# Tuning an antibody against a PepSY domain-containing protein

The starting design was an antibody Fv, with a heavy chain (HC) and a light chain (LC), set against a PepSY domain-containing protein from unclassified Caldilineaceae. The structures and binding outcomes here are all computed predictions, with no experimental measurements behind them.

Target sequence, possibly one domain of the protein: MDGLQAVVTAKKQALKYFSDEGIRRLGLEELRYDENKNRWHVTLNFDLYLEDMDIFEAQPRKTKNIIVNDENGELVAIEDGTLK

Starting design: VH: DVQLQESGPSLVKPSQTLSLTCSVTGDSITSDPWSWIRKFPGNRLEYMGFVSPRGSAFYNPSLKSRISITRDTSKNQYYLDLNSVTTEDTATYYCANGLLSYWGQGTLVTVSA VL: DIVLTQSPATLSVTPGNSVSLSCRASQSIDMILHWYQQKSHESPRLLIKYAFIRESGIPSRFSGSGSGTDFTLSINSVETEDFGMYFCQQSPSILKTFGGGTKLEIK

A model of the two together, with the target as the first chain:
């Protein structure tokens, strides 16, 4: 898959994984290809609706690294995007 | 499972306050935001606002001077108050959770002299 | 406010045929759009969340697609129980808004 396809795939995986918490304001932060493992690392940032309900205080956006397989688009991992 | 049920009067006179109660079972009202939505004759839906898990509220700006959404955590209930109603406030009123995945059955409120 | 424009306003269909319903947003909302069905005298029922995720218990003949500003709800082989109102709803904004609805009726 190409990089644009990887971003769309990662966004869909994040929406599925966090669907019960509710994603708002989904954005792409970084895109990286791991040639050794044939994986895309897509760093997304977003607000979680159920955590962002107190709009009177600034809440940190969530940052997650969505790792997907290059050949089939399967979800490999969701990692904290602030970890490396 | 979460269940929501609206209660309150079905007829309100113009200039009065429309007051509704939503009773929530199957979850604590402090664990989620809780919403009010209304549907006008002609099938237009309007999001009215919510009360947050911390007890603060967000209101649709079109209603801001007239609306209040409050709660009583001991009864697991939350409330809608809409002041100074007119016939244009005639609608079916729904309570719902924050993600709008669970809805009450709805209650028709008619504003008529 | 994010305005959602649904088309057509009314869609007449013979049971067994397939249809597509359109929802257009006034600004990009990525994939954060939800579809509801409402039959007469019932509450709205969530069908599709986040443009493409079917809610639990929703028949597979319902599917959703789109991103950005243009979204589609597809119903393959419409059944008689599918007739009613369909609404889209956005949630990137804290002020949730609904489309004006599409009435699906028997031809």

Numbering runs sequentially along each chain rather than following an antibody scheme. Binder residues carry HC or LC, and residues without a chain label belong to the target.

The light chain lay along a target helix and the loop after it. LC Met31, LC Phe52 and LC Ile53 covered the stretch from Lys11 to Lys16, while LC Tyr50 reached the backbone of Ile23. Salt bridges joined LC Asp30 to Lys11 and LC Lys49 to Asp20.

The heavy chain held a second patch, with HC Pro33 and HC Leu99 around Leu50 and CDR-H2 against the loop from Met53 to Phe56. CDR-L3 spanned both regions, touching Arg24, Tyr49 and Ile55.

## CDR-L3 and the target's Tyr49

Step 1 was LC K96N. Put simply, it made the binder stick less tightly in the prediction. LC Lys96 had packed against Tyr49 and hydrogen-bonded to it, whereas asparagine made no lasting contact. The backbone hydrogen bond from LC Pro92 to Arg24 also disappeared. Asparagine can form hydrogen bonds, but it was probably too short to do so here.

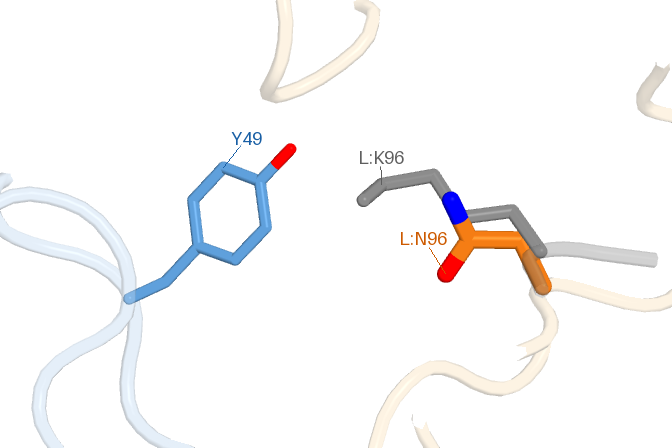
LC K96N beside the target's Tyr49, with the old side chain in gray, the new one in orange and target residues in blue. Here and below, any dashes link polar atoms that lie close in one sampled model; some don't hold up in repeat predictions, and the text doesn't count them.

Step 2 tried LC K96T on the starting design. With threonine, the binder again appeared to bind less tightly in the model. This short side chain also lost touch with Tyr49, supporting the idea that reach mattered. Elsewhere, HC Phe50 traded Met53 for Ile55, and HC Arg54 lost its salt bridge to Asp54. The lysine stayed.

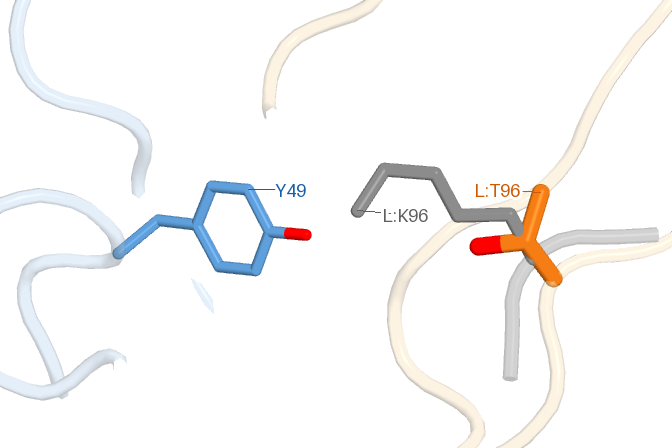
LC K96T and the target's Tyr49.

## Charged residues around the rim

Step 3 combined LC D30Q/S91G, and the call was that predicted binding fell sharply. LC Asp30 had formed the salt bridge with Lys11, while LC Ser91 only grazed Arg24. The variant could not be placed reliably on the target. Glutamine removes a complementary charge and glycine can loosen a loop, so either might have contributed. Neither was kept.

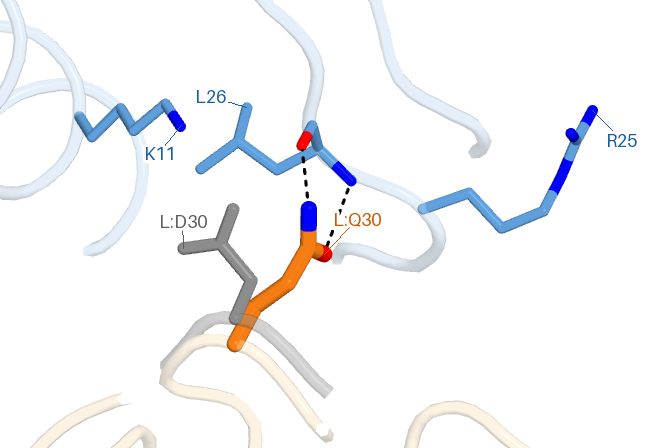
LC D30Q with the target's Lys11, Arg25 and Leu26.

Step 4, HC R54H, weakened predicted binding. The arginine had paired with the target's Asp54, but histidine found no stable partner. Being shorter and mostly uncharged at neutral pH, it was probably a poor substitute beside this acidic loop. The starting design remained the best design so far.

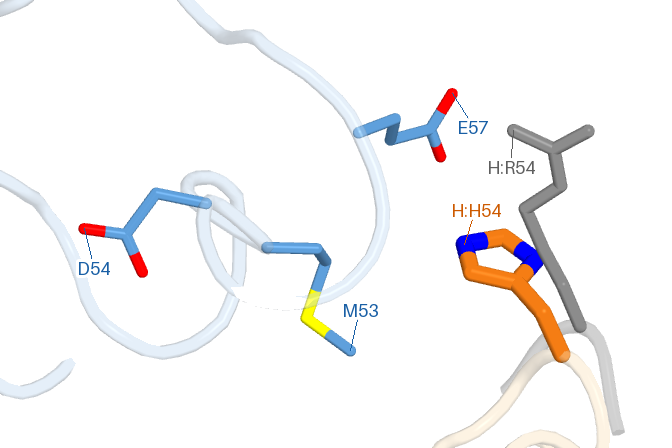
HC R54H with the target's Met53, Asp54 and Glu57.

## CDR-L3 between Arg24 and Tyr49

Step 5 introduced LC P92D, and with it the binder was predicted to bind more tightly. Proline had used its backbone to hydrogen-bond to Arg24. Aspartate kept that bond and added one from its side chain to the backbone of Arg25. A carboxylate is a good acceptor for a backbone NH, and its charge plausibly suited the neighboring arginines.

LC Asp30 also gained packing against Leu26, although LC Ile32 slipped off Arg24 and LC Lys96 lost its hydrogen bond to Tyr49. This variant became the best design so far.

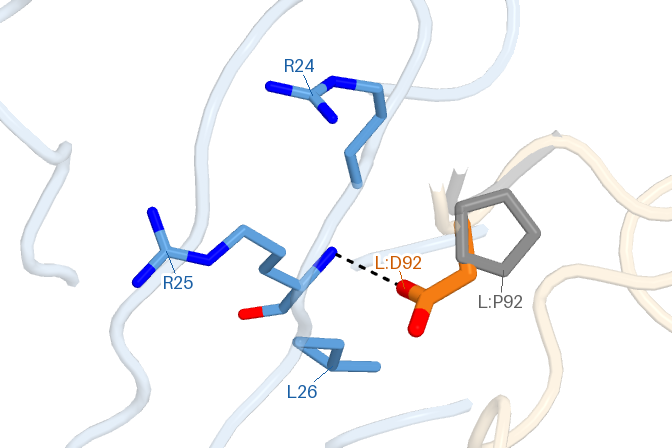
LC P92D with the target's Arg24, Arg25 and Leu26.

Step 6 was LC K96H, and the call on predicted binding was flat. In this background the lysine no longer held a steady contact, while histidine packed against Tyr49. Its ring reached where asparagine and threonine had not, though those had been tested when the lysine had more to lose. The mutation was not carried forward.

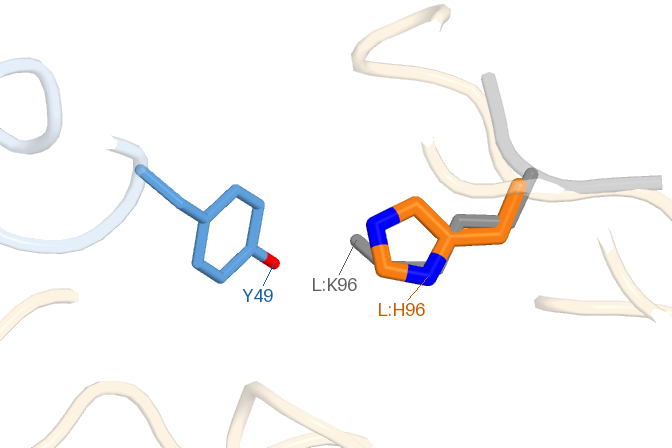
LC K96H and the target's Tyr49.

Step 7, LC I94L, left the modelled binder sticking about as before. Isoleucine had only brushed Arg24 and Leu50. Leucine, which branches farther from the backbone, packed against Arg24 and Tyr49, and LC Lys96 regained its hydrogen bond. Meanwhile, LC Lys49 lost its packing on Ser19. The extra local contact brought no clear gain, and isoleucine stayed.

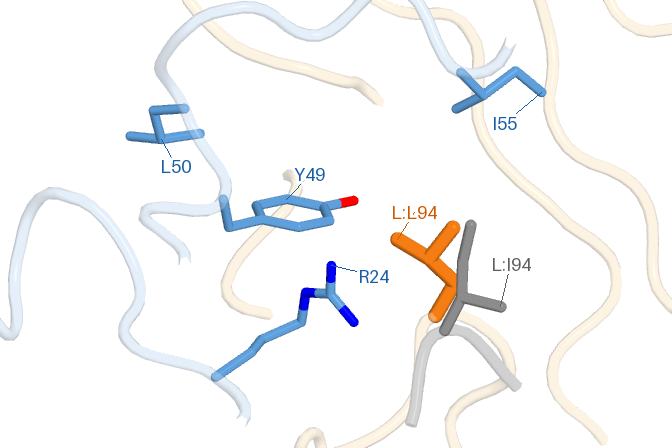
LC I94L with the target's Arg24, Tyr49, Leu50 and Ile55.

## The CDR2 loops

Step 8 made HC A57F, with which the binder was expected to bind about as tightly. Alanine had sat at the fringe of Ile55, and the much larger phenylalanine made no consistent contact at all. Next door, HC Ser56 lost a hydrogen bond to Asp54. The ring probably had no target surface to lie against, and it was not kept.

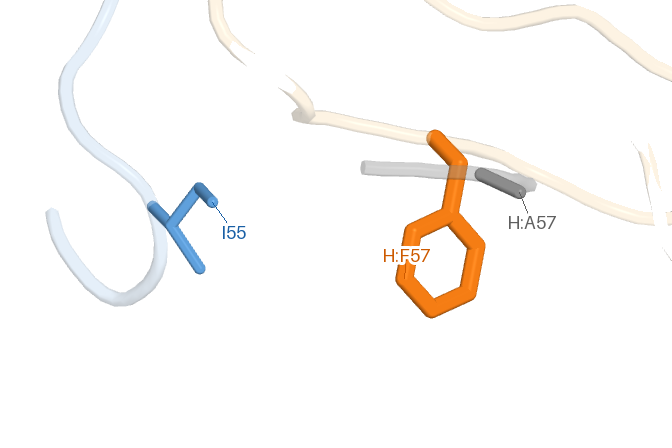
HC A57F and the target's Ile55.

Step 9 was LC Y50F, and here predicted binding dropped steeply. The tyrosine had packed against Leu15, Ser19 and Ile23 while hydrogen-bonding to the Ile23 backbone. With phenylalanine, no trustworthy binding pose emerged. The two side chains differ only by a hydroxyl, which suggests that this hydrogen bond helped fix the light chain where the helix turns into a loop. Tyrosine was retained.

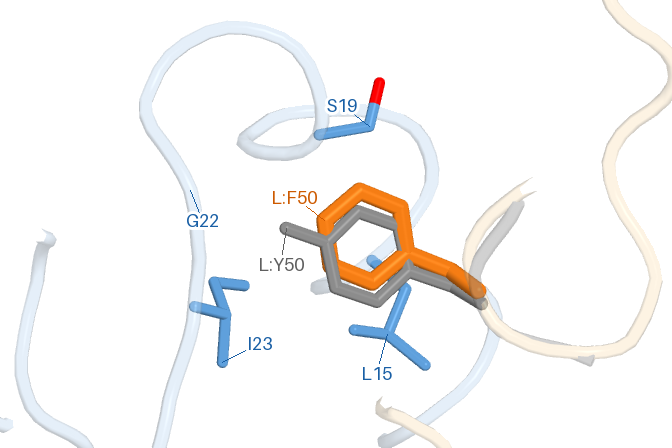
LC Y50F laid onto the earlier design's pose, with the target's Leu15, Ser19, Gly22 and Ile23.

## Both chains around Tyr49 and Leu50

Step 10 paired HC D32N with LC I94L. Put simply, the pair made the binder stick more tightly in the model. HC Asp32 had no regular contact, and its replacement only skimmed Leu50. LC Leu94 again went from light touches to packing on Arg24 and Tyr49. HC Phe50 also settled against Tyr49, and LC Lys96 recovered its hydrogen bond there.

Since LC I94L alone had changed little, the gain seemed to need HC D32N, either by itself or in combination. Removing a negative charge near an acidic part of the target may have helped, but HC D32N was never tested alone. Both mutations entered the best design so far.

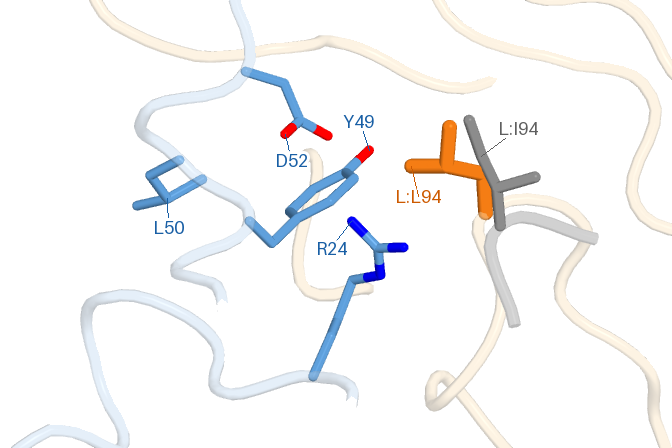
LC I94L with the target's Arg24, Tyr49, Leu50 and Asp52.

Step 11 tried HC F50L, and the binder appeared to hold just as tightly in the prediction. Phenylalanine had packed on Tyr49. Leucine did the same and also reached Met53, while the HC Gly98 backbone gained a hydrogen bond to Tyr49. A hydrophobic side chain seemed sufficient here, aromatic or not. With no clear advantage to leucine, phenylalanine stayed.

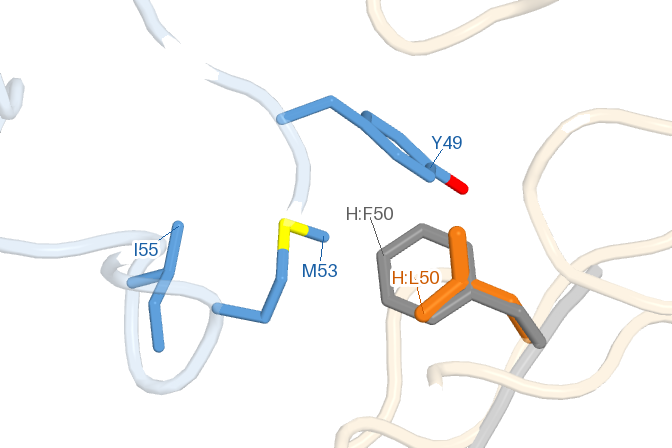
HC F50L with the target's Tyr49, Met53 and Ile55.

## The light chain along the Ile23 to Leu26 loop

Step 12 was LC D92S, and the call was a large fall in predicted binding. Aspartate had been hydrogen-bonded to Arg24 and to the Arg25 backbone, whereas serine made only glancing contact with either. LC Asp30 also lost packing on Lys11, though LC Ile32 regained Arg24. Serine offers neither aspartate's charge and reach nor proline's rigidity, which may explain why even the backbone bond shared by those residues disappeared. Aspartate was retained.

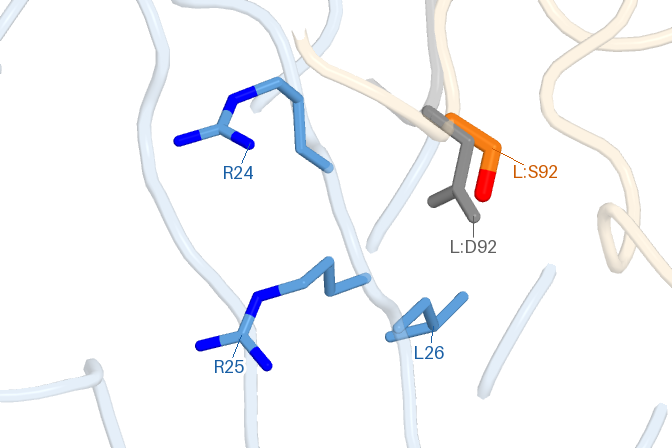
LC D92S with the target's Arg24, Arg25 and Leu26.

Step 13, LC I32N, made the binder stick far less tightly in the model. Isoleucine had lightly touched Leu15 and Ile23, and asparagine lightly touched Ile23 and Arg24, so the contacts do not explain the size of the loss. One possibility is that a polar amide sat badly in a sheltered, greasy spot. The mutation was dropped.

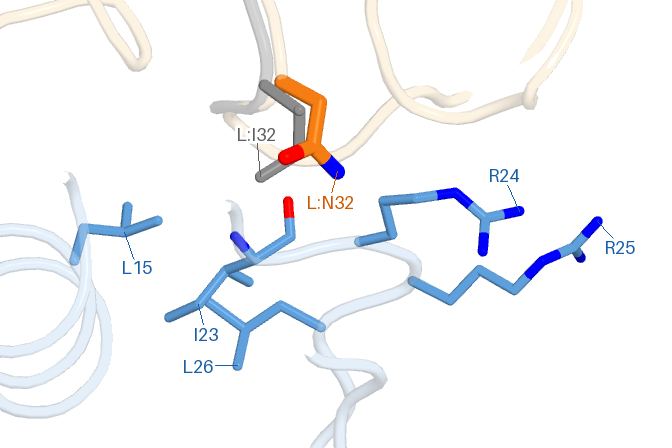
LC I32N with the target's Leu15, Ile23, Arg24, Arg25 and Leu26.

Step 14 introduced LC S93V, with which the binder was predicted to bind much as before. Both serine and valine merely grazed Arg24. Trading a small polar side chain for a nonpolar one probably mattered little because neither engaged the target closely. Serine stayed.

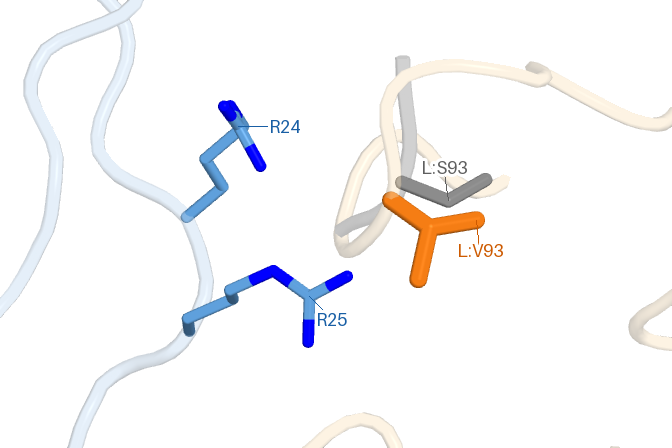
LC S93V with the target's Arg24 and Arg25.

## The Tyr49 to Ile55 patch and the neighboring helix

Step 15 combined HC F58R/L99E, and predicted binding was down by a wide margin. HC Phe58 had rested on Ile55, and HC Leu99 had packed against Asp20, Tyr49 and Leu50. The variant gave no dependable pose. Both mutations put charge where hydrophobic packing had been, and the glutamate may also have been repelled by Asp20. Their effects could not be separated, and neither was kept.

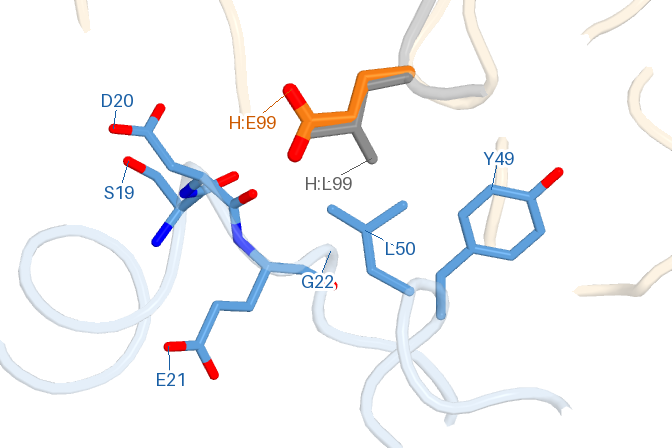
HC L99E laid onto the earlier design's pose, with target residues including Asp20, Glu21, Tyr49 and Leu50.

Step 16 was HC P33K. Put simply, it tightened the binder's predicted grip. Proline had packed against Tyr49 and Leu50. Lysine preserved that packing, extended it to Asp52, and hydrogen-bonded to the backbones of Tyr49 and Asp52. Its long hydrocarbon stem probably stood in for the proline ring while its amino tip reached the carbonyls.

CDR-H2 also engaged more closely: HC Arg54 formed a backbone-to-backbone hydrogen bond with Met53, and HC Ser56 packed on Ile55 and bonded to its backbone. LC Leu94 lost its packing on Arg24. This became the best design so far.

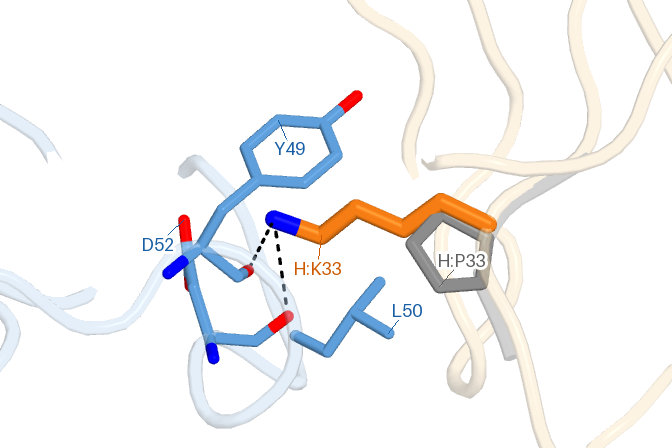
HC P33K with the target's Tyr49, Leu50 and Asp52.

Step 17 paired HC F58S with LC Y50R, and the binder was predicted to bind far less tightly. The mutations removed the ring resting on Ile55 and the tyrosine that packed on Leu15 and Ser19 and bonded to the Ile23 backbone. No convincing pose was found. Losing the tyrosine had been costly before, but this pair could not show how much each position contributed. Both were discarded.

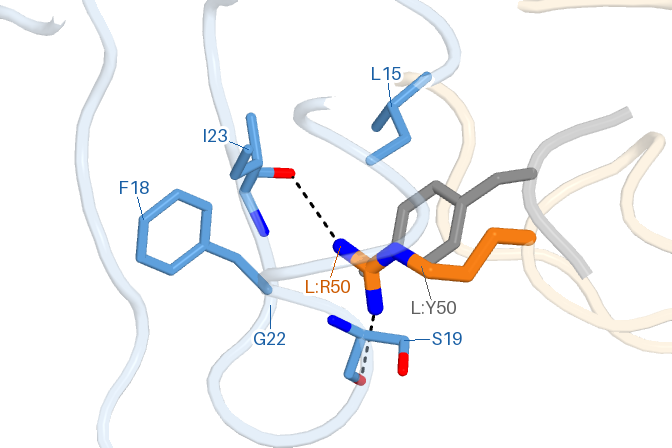
LC Y50R with the target's Leu15, Phe18, Ser19, Gly22 and Ile23.

## What this target wants

The best design overall came from step 16 and carried HC D32N/P33K and LC P92D/I94L. It was predicted to bind far better than the start, with a confidently modelled interface.

Final design: VH: DVQLQESGPSLVKPSQTLSLTCSVTGDSITSNKWSWIRKFPGNRLEYMGFVSPRGSAFYNPSLKSRISITRDTSKNQYYLDLNSVTTEDTATYYCANGLLSYWGQGTLVTVSA VL: DIVLTQSPATLSVTPGNSVSLSCRASQSIDMILHWYQQKSHESPRLLIKYAFIRESGIPSRFSGSGSGTDFTLSINSVETEDFGMYFCQQSDSLLKTFGGGTKLEIK

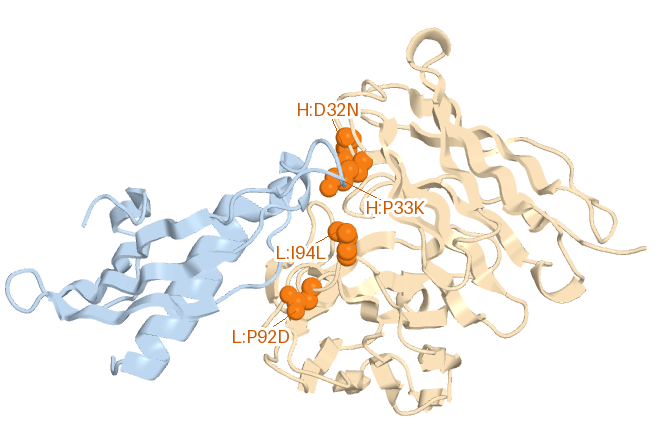
The whole final complex, with the target in pale blue, the binder in pale orange and side chains that differ from the start as orange spheres.

The predictions favor side chains that hydrogen-bond to the target's backbone: LC Tyr50 at Ile23, LC Asp92 at Arg25, and HC Lys33 at Tyr49 and Asp52. They also favor complementary charge, with HC Arg54 beside the acidic loop, where it finished paired with Glu57. LC Asp30 and LC Lys49 kept their salt bridges to Lys11 and Asp20, though neither was tested alone.

Around these, the models favor hydrophobic cover from LC Ile32 near Ile23, phenylalanine or leucine at HC 50, and enough reach at LC 96 to meet Tyr49. HC Asn32 and LC Leu94 are supported as a pair. HC Phe58 and HC Leu99 look worth keeping, although they were changed only alongside other mutations.

The predictions argue against removing the LC Tyr50 hydroxyl, putting serine at LC 92 or asparagine at LC 32, shortening HC Arg54 or using a small residue at LC 96, and placing charges on both hydrophobic contacts at HC 58 and HC 99. Extra bulk at the fringe, at HC 57 or LC 93, brought no predicted benefit.